The target was a GIY-YIG nuclease family protein from Heimdallarchaeum.

Target sequence: MLFLPIISFSQGLKGSYLLFIQLNKRITINLSKKHFSLEEACYIYVGSAFGAGGLKSRVSHHLLKEKTQRWHIDFLTTSPYSEIVGVVYFIDQKVECYLGKLFSSFSSLEPVFGFGNSDCKANCDSHLYKIVKSK

Starting binder sequence: QEEEEGEEEEEEERRRRRILRSLLEFLDYLYDYYRRRGRASADVVEAVFDFLNEAYAAITAPLQ

Structure prediction before any mutation:
Amino acid sequence: MLFLPIISFSQGLKGSYLLFIQLNKRITINLSKKHFSLEEACYIYVGSAFGAGGLKSRVSHHLLKEKTQRWHIDFLTTSPYSEIVGVVYFIDQKVECYLGKLFSSFSSLEPVFGFGNSDCKANCDSHLYKIVKSK
Amino acid sequence: QEEEEGEEEEEEERRRRRILRSLLEFLDYLYDYYRRRGRASADVVEAVFDFLNEAYAAITAPLQ
């Protein structure tokens, strides 16, 4: 398990991951069919990397501030107000949807509905969670 | 059939514990990160602390 974006992986390790992102100022992400208003908070993005590039390639892409924006998460990670503050890895574990269900049960986590879920085969409600004060 | 249900429940508990253990280690780090930097708002720091406490409670809760 690694807490920082720097990974010393051999090429090809695959799995699921959590990306922790501090957003220091409110931003709005406007896409053709969706819009997201994200407030100042720490967010958790749930992803997986079982394709050819594996975890190293996927997380390296998230670290780039200049890139072609292809996924919802790219619009958050390229914001000048965002900082990736850590990554948690689940090597060889397909737990992306399980993590989503687990996080939906936490009162300190608030889903950003519809974020990143268009490619989810398990029909998860969201791949992005805002860490919030418990009430 | 009884074995399959028992194995699925045991595997689910192992997965849950592994995930929560990994989260706790990281959340301790994250809380220290926010505290050391001193730049995050009190609301953000409190939110991270609440998540850490909720994760900890989920691991240490007694079986009913």

All structures and binding outcomes described here were computed, not measured.

## Mutant 1: E25D

E25, in the binder's first helix, had no consistent contact with the target. The E25D variant's affinity probably stayed level with that of the starting design, which remained the reference. The shorter aspartate only grazed target F3.

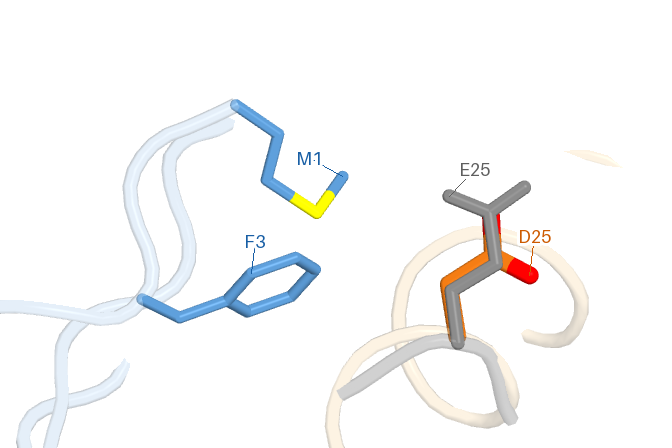
E25D beside target M1 and F3, with the old side chain gray, the new one orange and target residues blue. In every panel, a dashed line is a polar contact in that particular model; some don't hold up in repeat predictions, and the text doesn't count them.

## Mutant 2: A47I

A47, in the binder's second helix, lay against target I131, V132 and K133. With A47I, the target was predicted to be held far more weakly. Isoleucine touched the same residues, but binder E46 lost target K133, and binder D50 lost its hydrogen bond to the target S134 backbone. The branched side chain may have pushed the helix away from this segment.

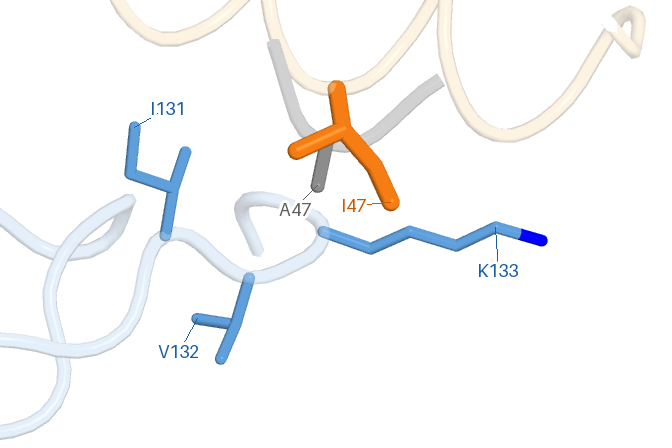
A47I with target I131, V132 and K133.

## Mutant 3: A55Q

Binder A55, further along the second helix, made marginal contact with target F106. In the prediction, A55Q strongly disfavored binding. The mutant could not be placed reliably on the target, so its contacts offered no explanation. A longer, polar side chain may have been hard to accommodate beside the aromatic ring.

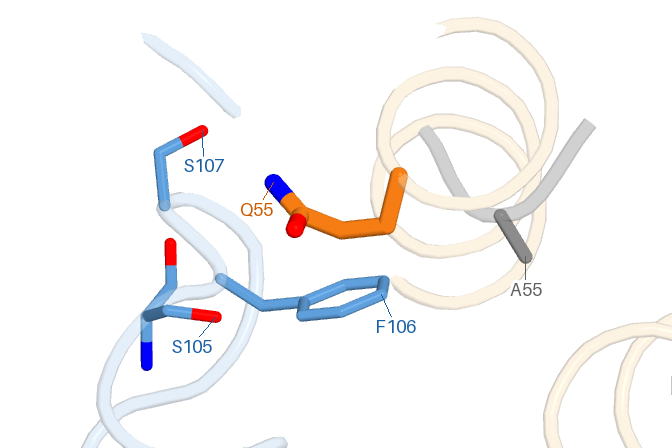
A55Q, overlaid on the reference pose, with target S105, F106 and S107.

## Mutant 4: D50H

Binder D50 rested against target S134 and hydrogen-bonded to its backbone. Judged against the reference, D50H conferred essentially no change in predicted binding, and it was not kept. Histidine gave up the hydrogen bond but lay against target K133 and S134, which may have compensated.

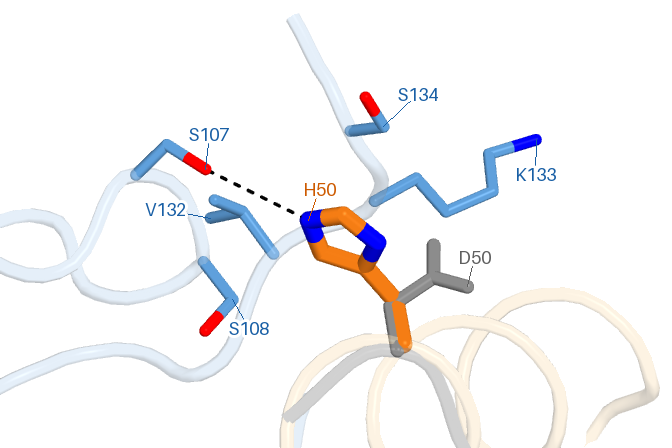
D50H with target S107, S108 and V132 to S134.

## Mutant 5: R37A

R37, in the loop between the binder's helices, formed a salt bridge with target E83. The R37A variant's affinity probably sank below that of the reference. Alanine made no lasting contact, and binder L30, Y33 and Y34 lost interactions with target F20, V85 and Q22, respectively. Although contacts appeared elsewhere, the salt bridge seemed to have helped seat this end of the binder.

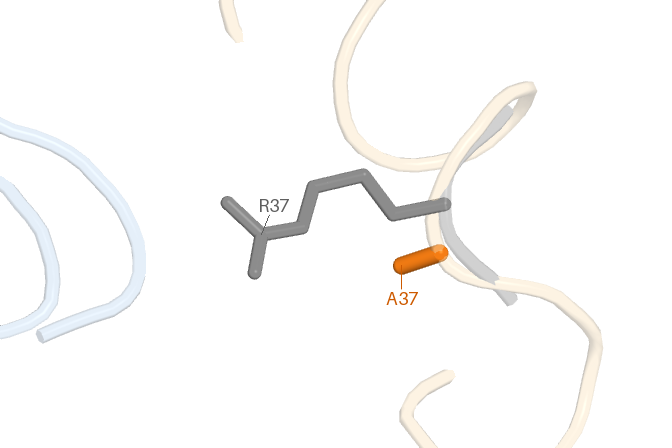
R37A, with the reference overlaid on the new pose and no target residue near enough to draw.

## Mutant 6: Y33V

Binder Y33, late in the first helix, hydrogen-bonded to target E83 and leaned on V85. Modelling indicated that Y33V would loosen the hold on the target. The pose shifted, valine merely brushed target M1, and binder Y34 lost target Q22. Valine probably lacked both the reach and the hydroxyl needed to span the hydrophobic V85 and the charged E83.

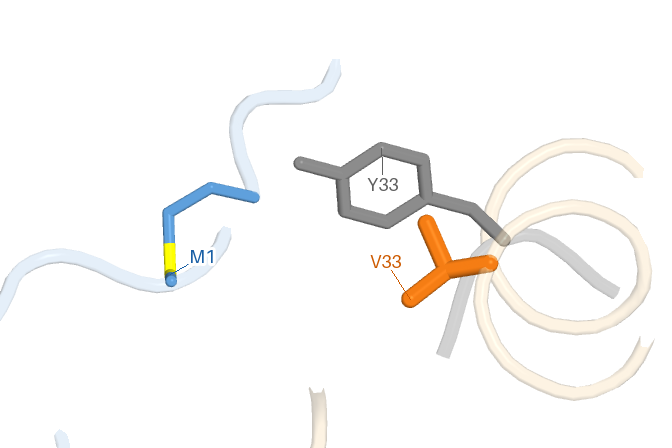
Y33V with target M1, the reference overlaid on the new pose.

## Mutant 7: E12L

E12, early in the binder's first helix, lay against target Y98 and hydrogen-bonded to it. E12L had a neutral influence on computed binding and was not retained. Leucine scarcely reached Y98, suggesting that the hydrogen bond was dispensable.

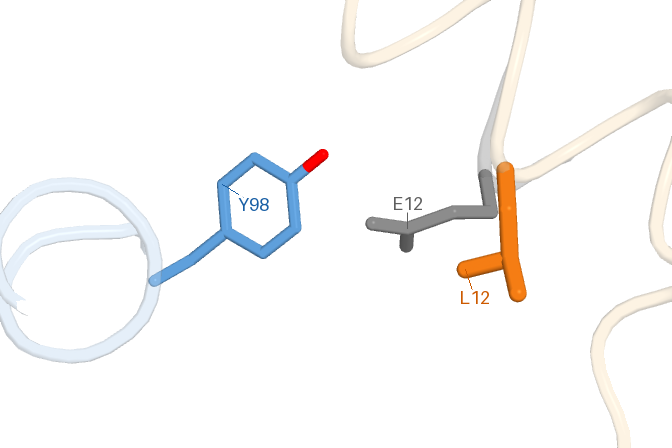
E12L with target Y98.

## Mutant 8: Y34W

Binder Y34 hydrogen-bonded to target Q22 and sat against both Q22 and C42. Relative to the reference, Y34W conferred diminished predicted binding. Tryptophan still hydrogen-bonded to Q22 but lost the close packing, and binder L30 parted from target F20. The site apparently required tyrosine's shape as well as a polar group.

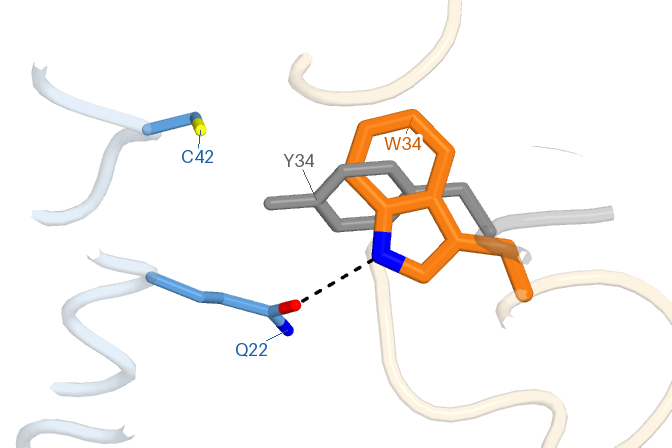
Y34W with target Q22 and C42.

## Mutant 9: V48A

V48, in the binder's second helix, lightly touched target C42 and I131. The V48A variant's predicted affinity fell far below that of the reference. Alanine kept only a faint contact with I131, while binder F51 and A58 gained target F103 and F106, respectively. These changes did not readily explain so large a drop, though valine may have filled space that supported the helix.

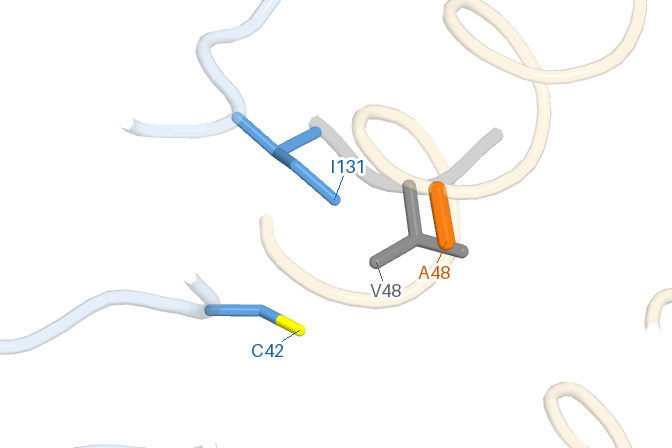
V48A with target C42 and I131.

## Mutant 10: V48T

The same binder valine, at the margin of target C42 and I131, was changed to threonine. The target was expected to be held about equally tightly, and the reference stood. Threonine grazed I131, and binder L30 lost target F20. Because threonine resembles valine in size and branching, the contrast with alanine suggested that shape mattered more here than a fully nonpolar surface.

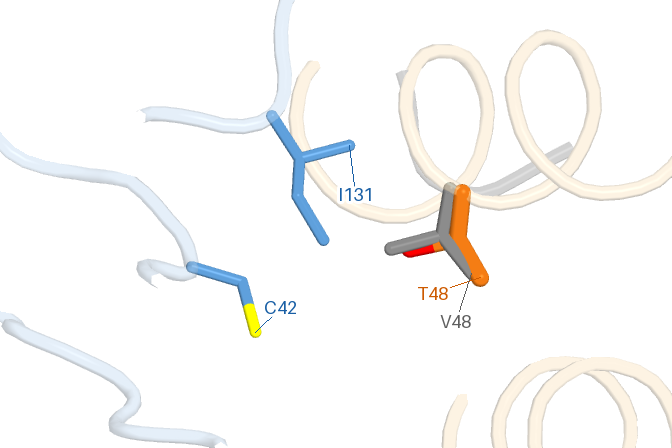
V48T with target C42 and I131.

## Mutant 11: F51M

Binder F51, in the second helix, nestled among target I44, F106, L109 and I131. F51M was neutral for modelled binding and was not adopted. Methionine reached all the same residues, although binder L30, Y33 and Y34 lost some packing. This hydrophobic patch apparently accepted a flexible chain in place of a ring.

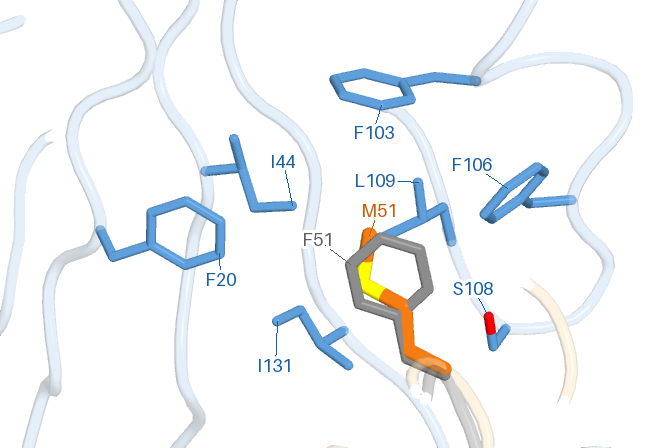
F51M with target F20, I44, F103, F106, S108, L109 and I131.

## Mutant 12: Y34H

Histidine replaced binder Y34, the partner of target Q22 and C42. Compared with the reference, Y34H reduced predicted binding. Histidine found no stable partner, and binder L30 and Y33 lost target F20 and V85, respectively. With a smaller and a larger ring both disfavored, tyrosine's particular reach and fit seemed important.

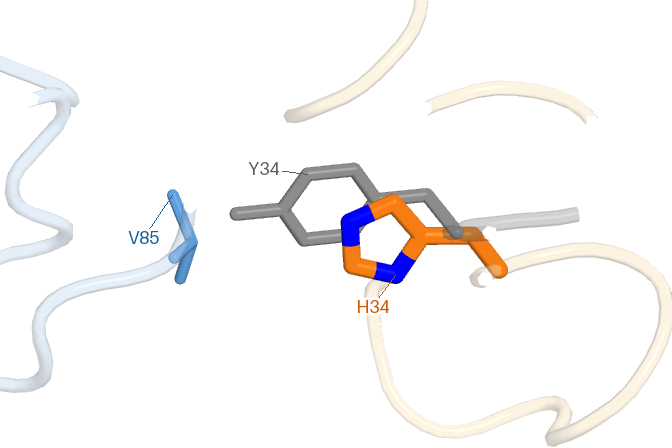
Y34H with target V85, the reference overlaid on the new pose.

## Mutant 13: Y29F

Y29, in the binder's first helix, rested on target F3. The Y29F variant's affinity probably rose above that of the starting design, and it became the reference. Phenylalanine kept F3 and added target V85. Removing the hydroxyl likely let a ring of nearly the same size settle better between these nonpolar side chains.

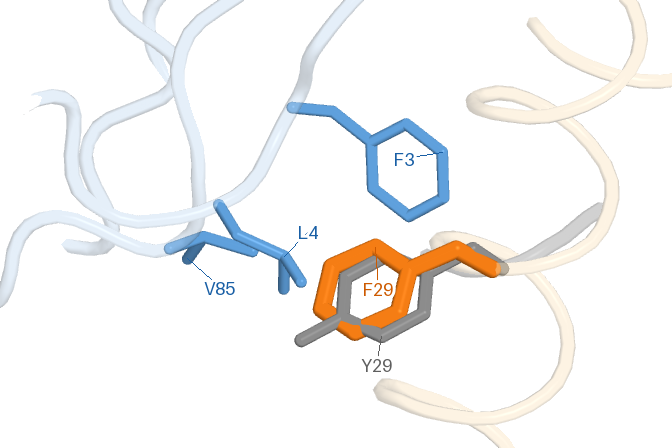
Y29F with target F3, L4 and V85.

## Mutant 14: F51L

In the new reference, binder F51 contacted target F20, I44, F106, L109 and I131. With F51L, the hold on the target was predicted to be about the same, and phenylalanine stayed. Leucine lost F20 and I44, kept the others and gained target S108, while contacts along the binder's first helix were rearranged. As with methionine, a sizeable hydrophobic side chain appeared sufficient.

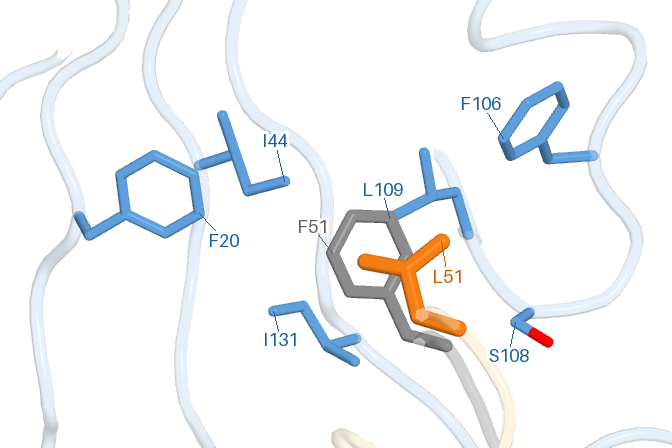
F51L with target F20, I44, F106, S108, L109 and I131.

## Mutant 15: E25D

E25D was tested again, now alongside Y29F, where binder E25 just reached target F3. The mutation favored binding in the prediction, and Y29F/E25D became the reference. Aspartate lay firmly against F3, and binder F29, one helical turn away, gained target L2. Since E25D had been neutral beside tyrosine, its benefit probably depended on F29, with the pair fitting the start of the target chain more closely.

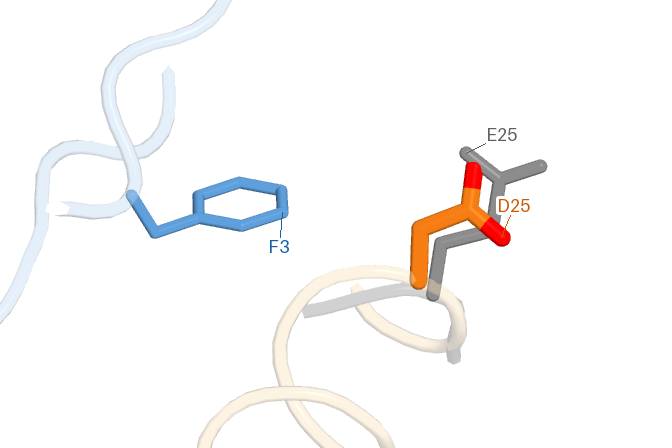
E25D with target F3.

## Mutant 16: A47D

Aspartate replaced binder A47, which faced target I131, V132 and K133. Judged against the reference, A47D conferred greatly diminished predicted binding. It formed a salt bridge with K133 and kept I131 but lost V132, and binder Y33 lost its hydrogen bond to target E83. Together with A47I, this suggested little room for a side chain larger than alanine, even one of complementary charge.

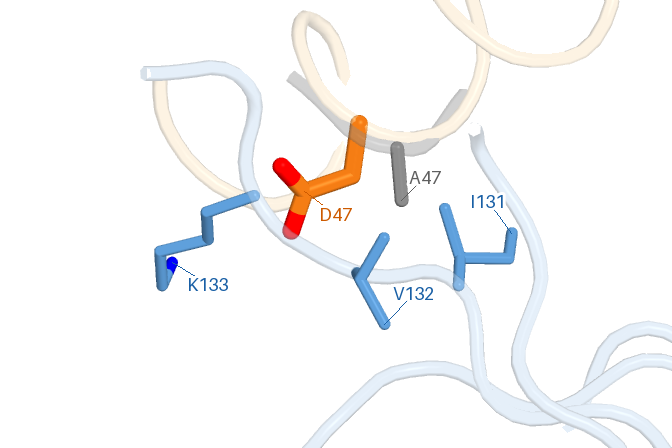
A47D with target I131, V132 and K133, the reference overlaid on the new pose.

## Mutant 17: F29W

Binder F29 now lay against target M1, L2 and F3. The F29W variant's affinity probably dropped below that of the reference. Tryptophan lost these partners and only skimmed target V85. The larger ring presumably could not occupy the place that suited phenylalanine.

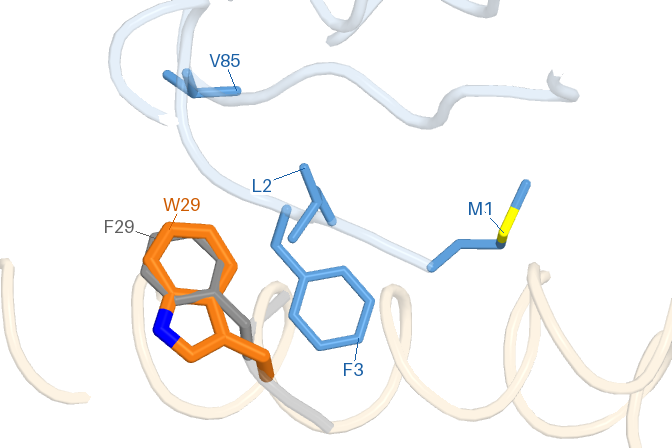
F29W with target M1, L2, F3 and V85.

## Mutant 18: R39Y

R39, in the binder's loop, made glancing contacts with target M1, Q22, N24 and E83. R39Y was expected to weaken the hold on the target. Tyrosine lay against Q22 and hydrogen-bonded to E83, so the contacts alone did not account for the decline. Removing a positive charge near the acidic E83 may have cost more than was gained.

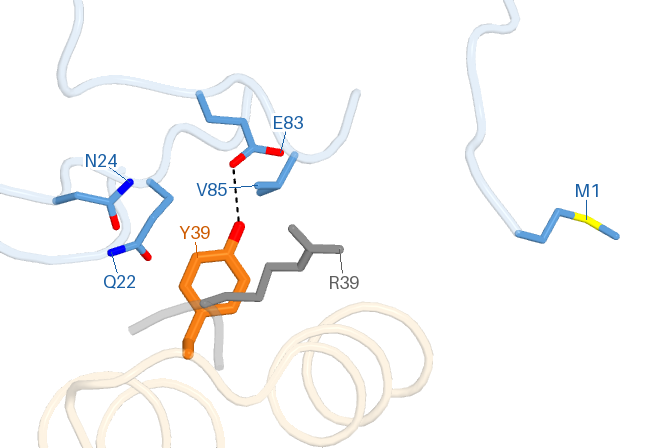
R39Y with target M1, Q22, N24, E83 and V85.

## Mutant 19: E12Y

Tyrosine replaced binder E12, which still touched and hydrogen-bonded to target Y98. E12Y strongly disfavored computed binding. The ring contacted Y98 without a hydrogen bond, and binder R15 lost Y98, while binder L23 and V48 lost target V88 and I131, respectively. Because leucine had been tolerated without that bond, the likelier cause was the bulky ring disturbing how the helix sat.

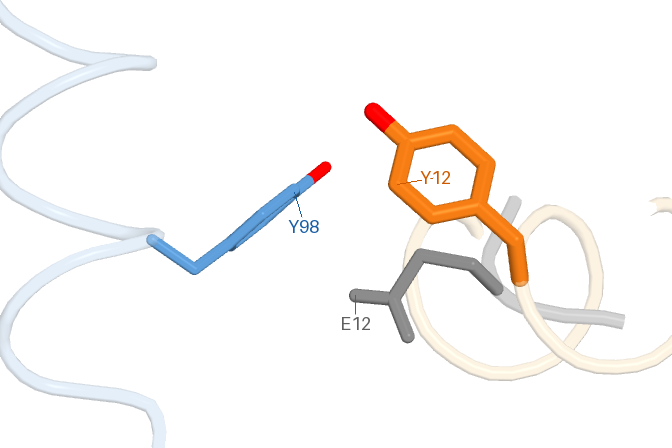
E12Y with target Y98, the reference overlaid on the new pose.

## Final design and target preferences

The best design was Y29F/E25D, which had a confidently modelled interface and better predicted binding than the starting design.

Final binder sequence: QEEEEGEEEEEEERRRRRILRSLLDFLDFLYDYYRRRGRASADVVEAVFDFLNEAYAAITAPLQ

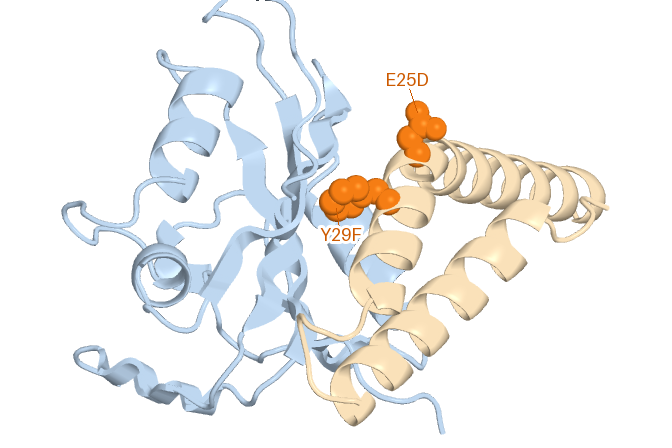
The final complex, with the target pale blue, the binder pale orange and the side chains changed from the start as orange spheres.

The predictions favored hydrophobic coverage of the target by both binder helices. In the first, I19, L20, L23, F26 and L30, none of them mutated, covered a surface that included target F20, V88, F90, Y98 and L102. Beside target M1 to F3, phenylalanine was preferred to tyrosine or tryptophan at binder position 29, and aspartate at 25 helped once it was present. Around target Q22 and E83, the models favored tyrosines at binder positions 33 and 34 and arginines at 37 and 39.

In the second helix, binder position 51 accepted phenylalanine, methionine or leucine against target F106, L109 and I131. Position 48 favored a branched side chain of valine's size, and positions 47 and 55 favored alanine. Binder D43 and E54 supplied untested polar contacts to target K133 and S107/S108, respectively, while the hydrogen bonds from binder E12 and D50 appeared dispensable. The predictions argued most strongly against enlarging binder residues 47 or 55, trimming 48 to alanine, or placing tyrosine at 12.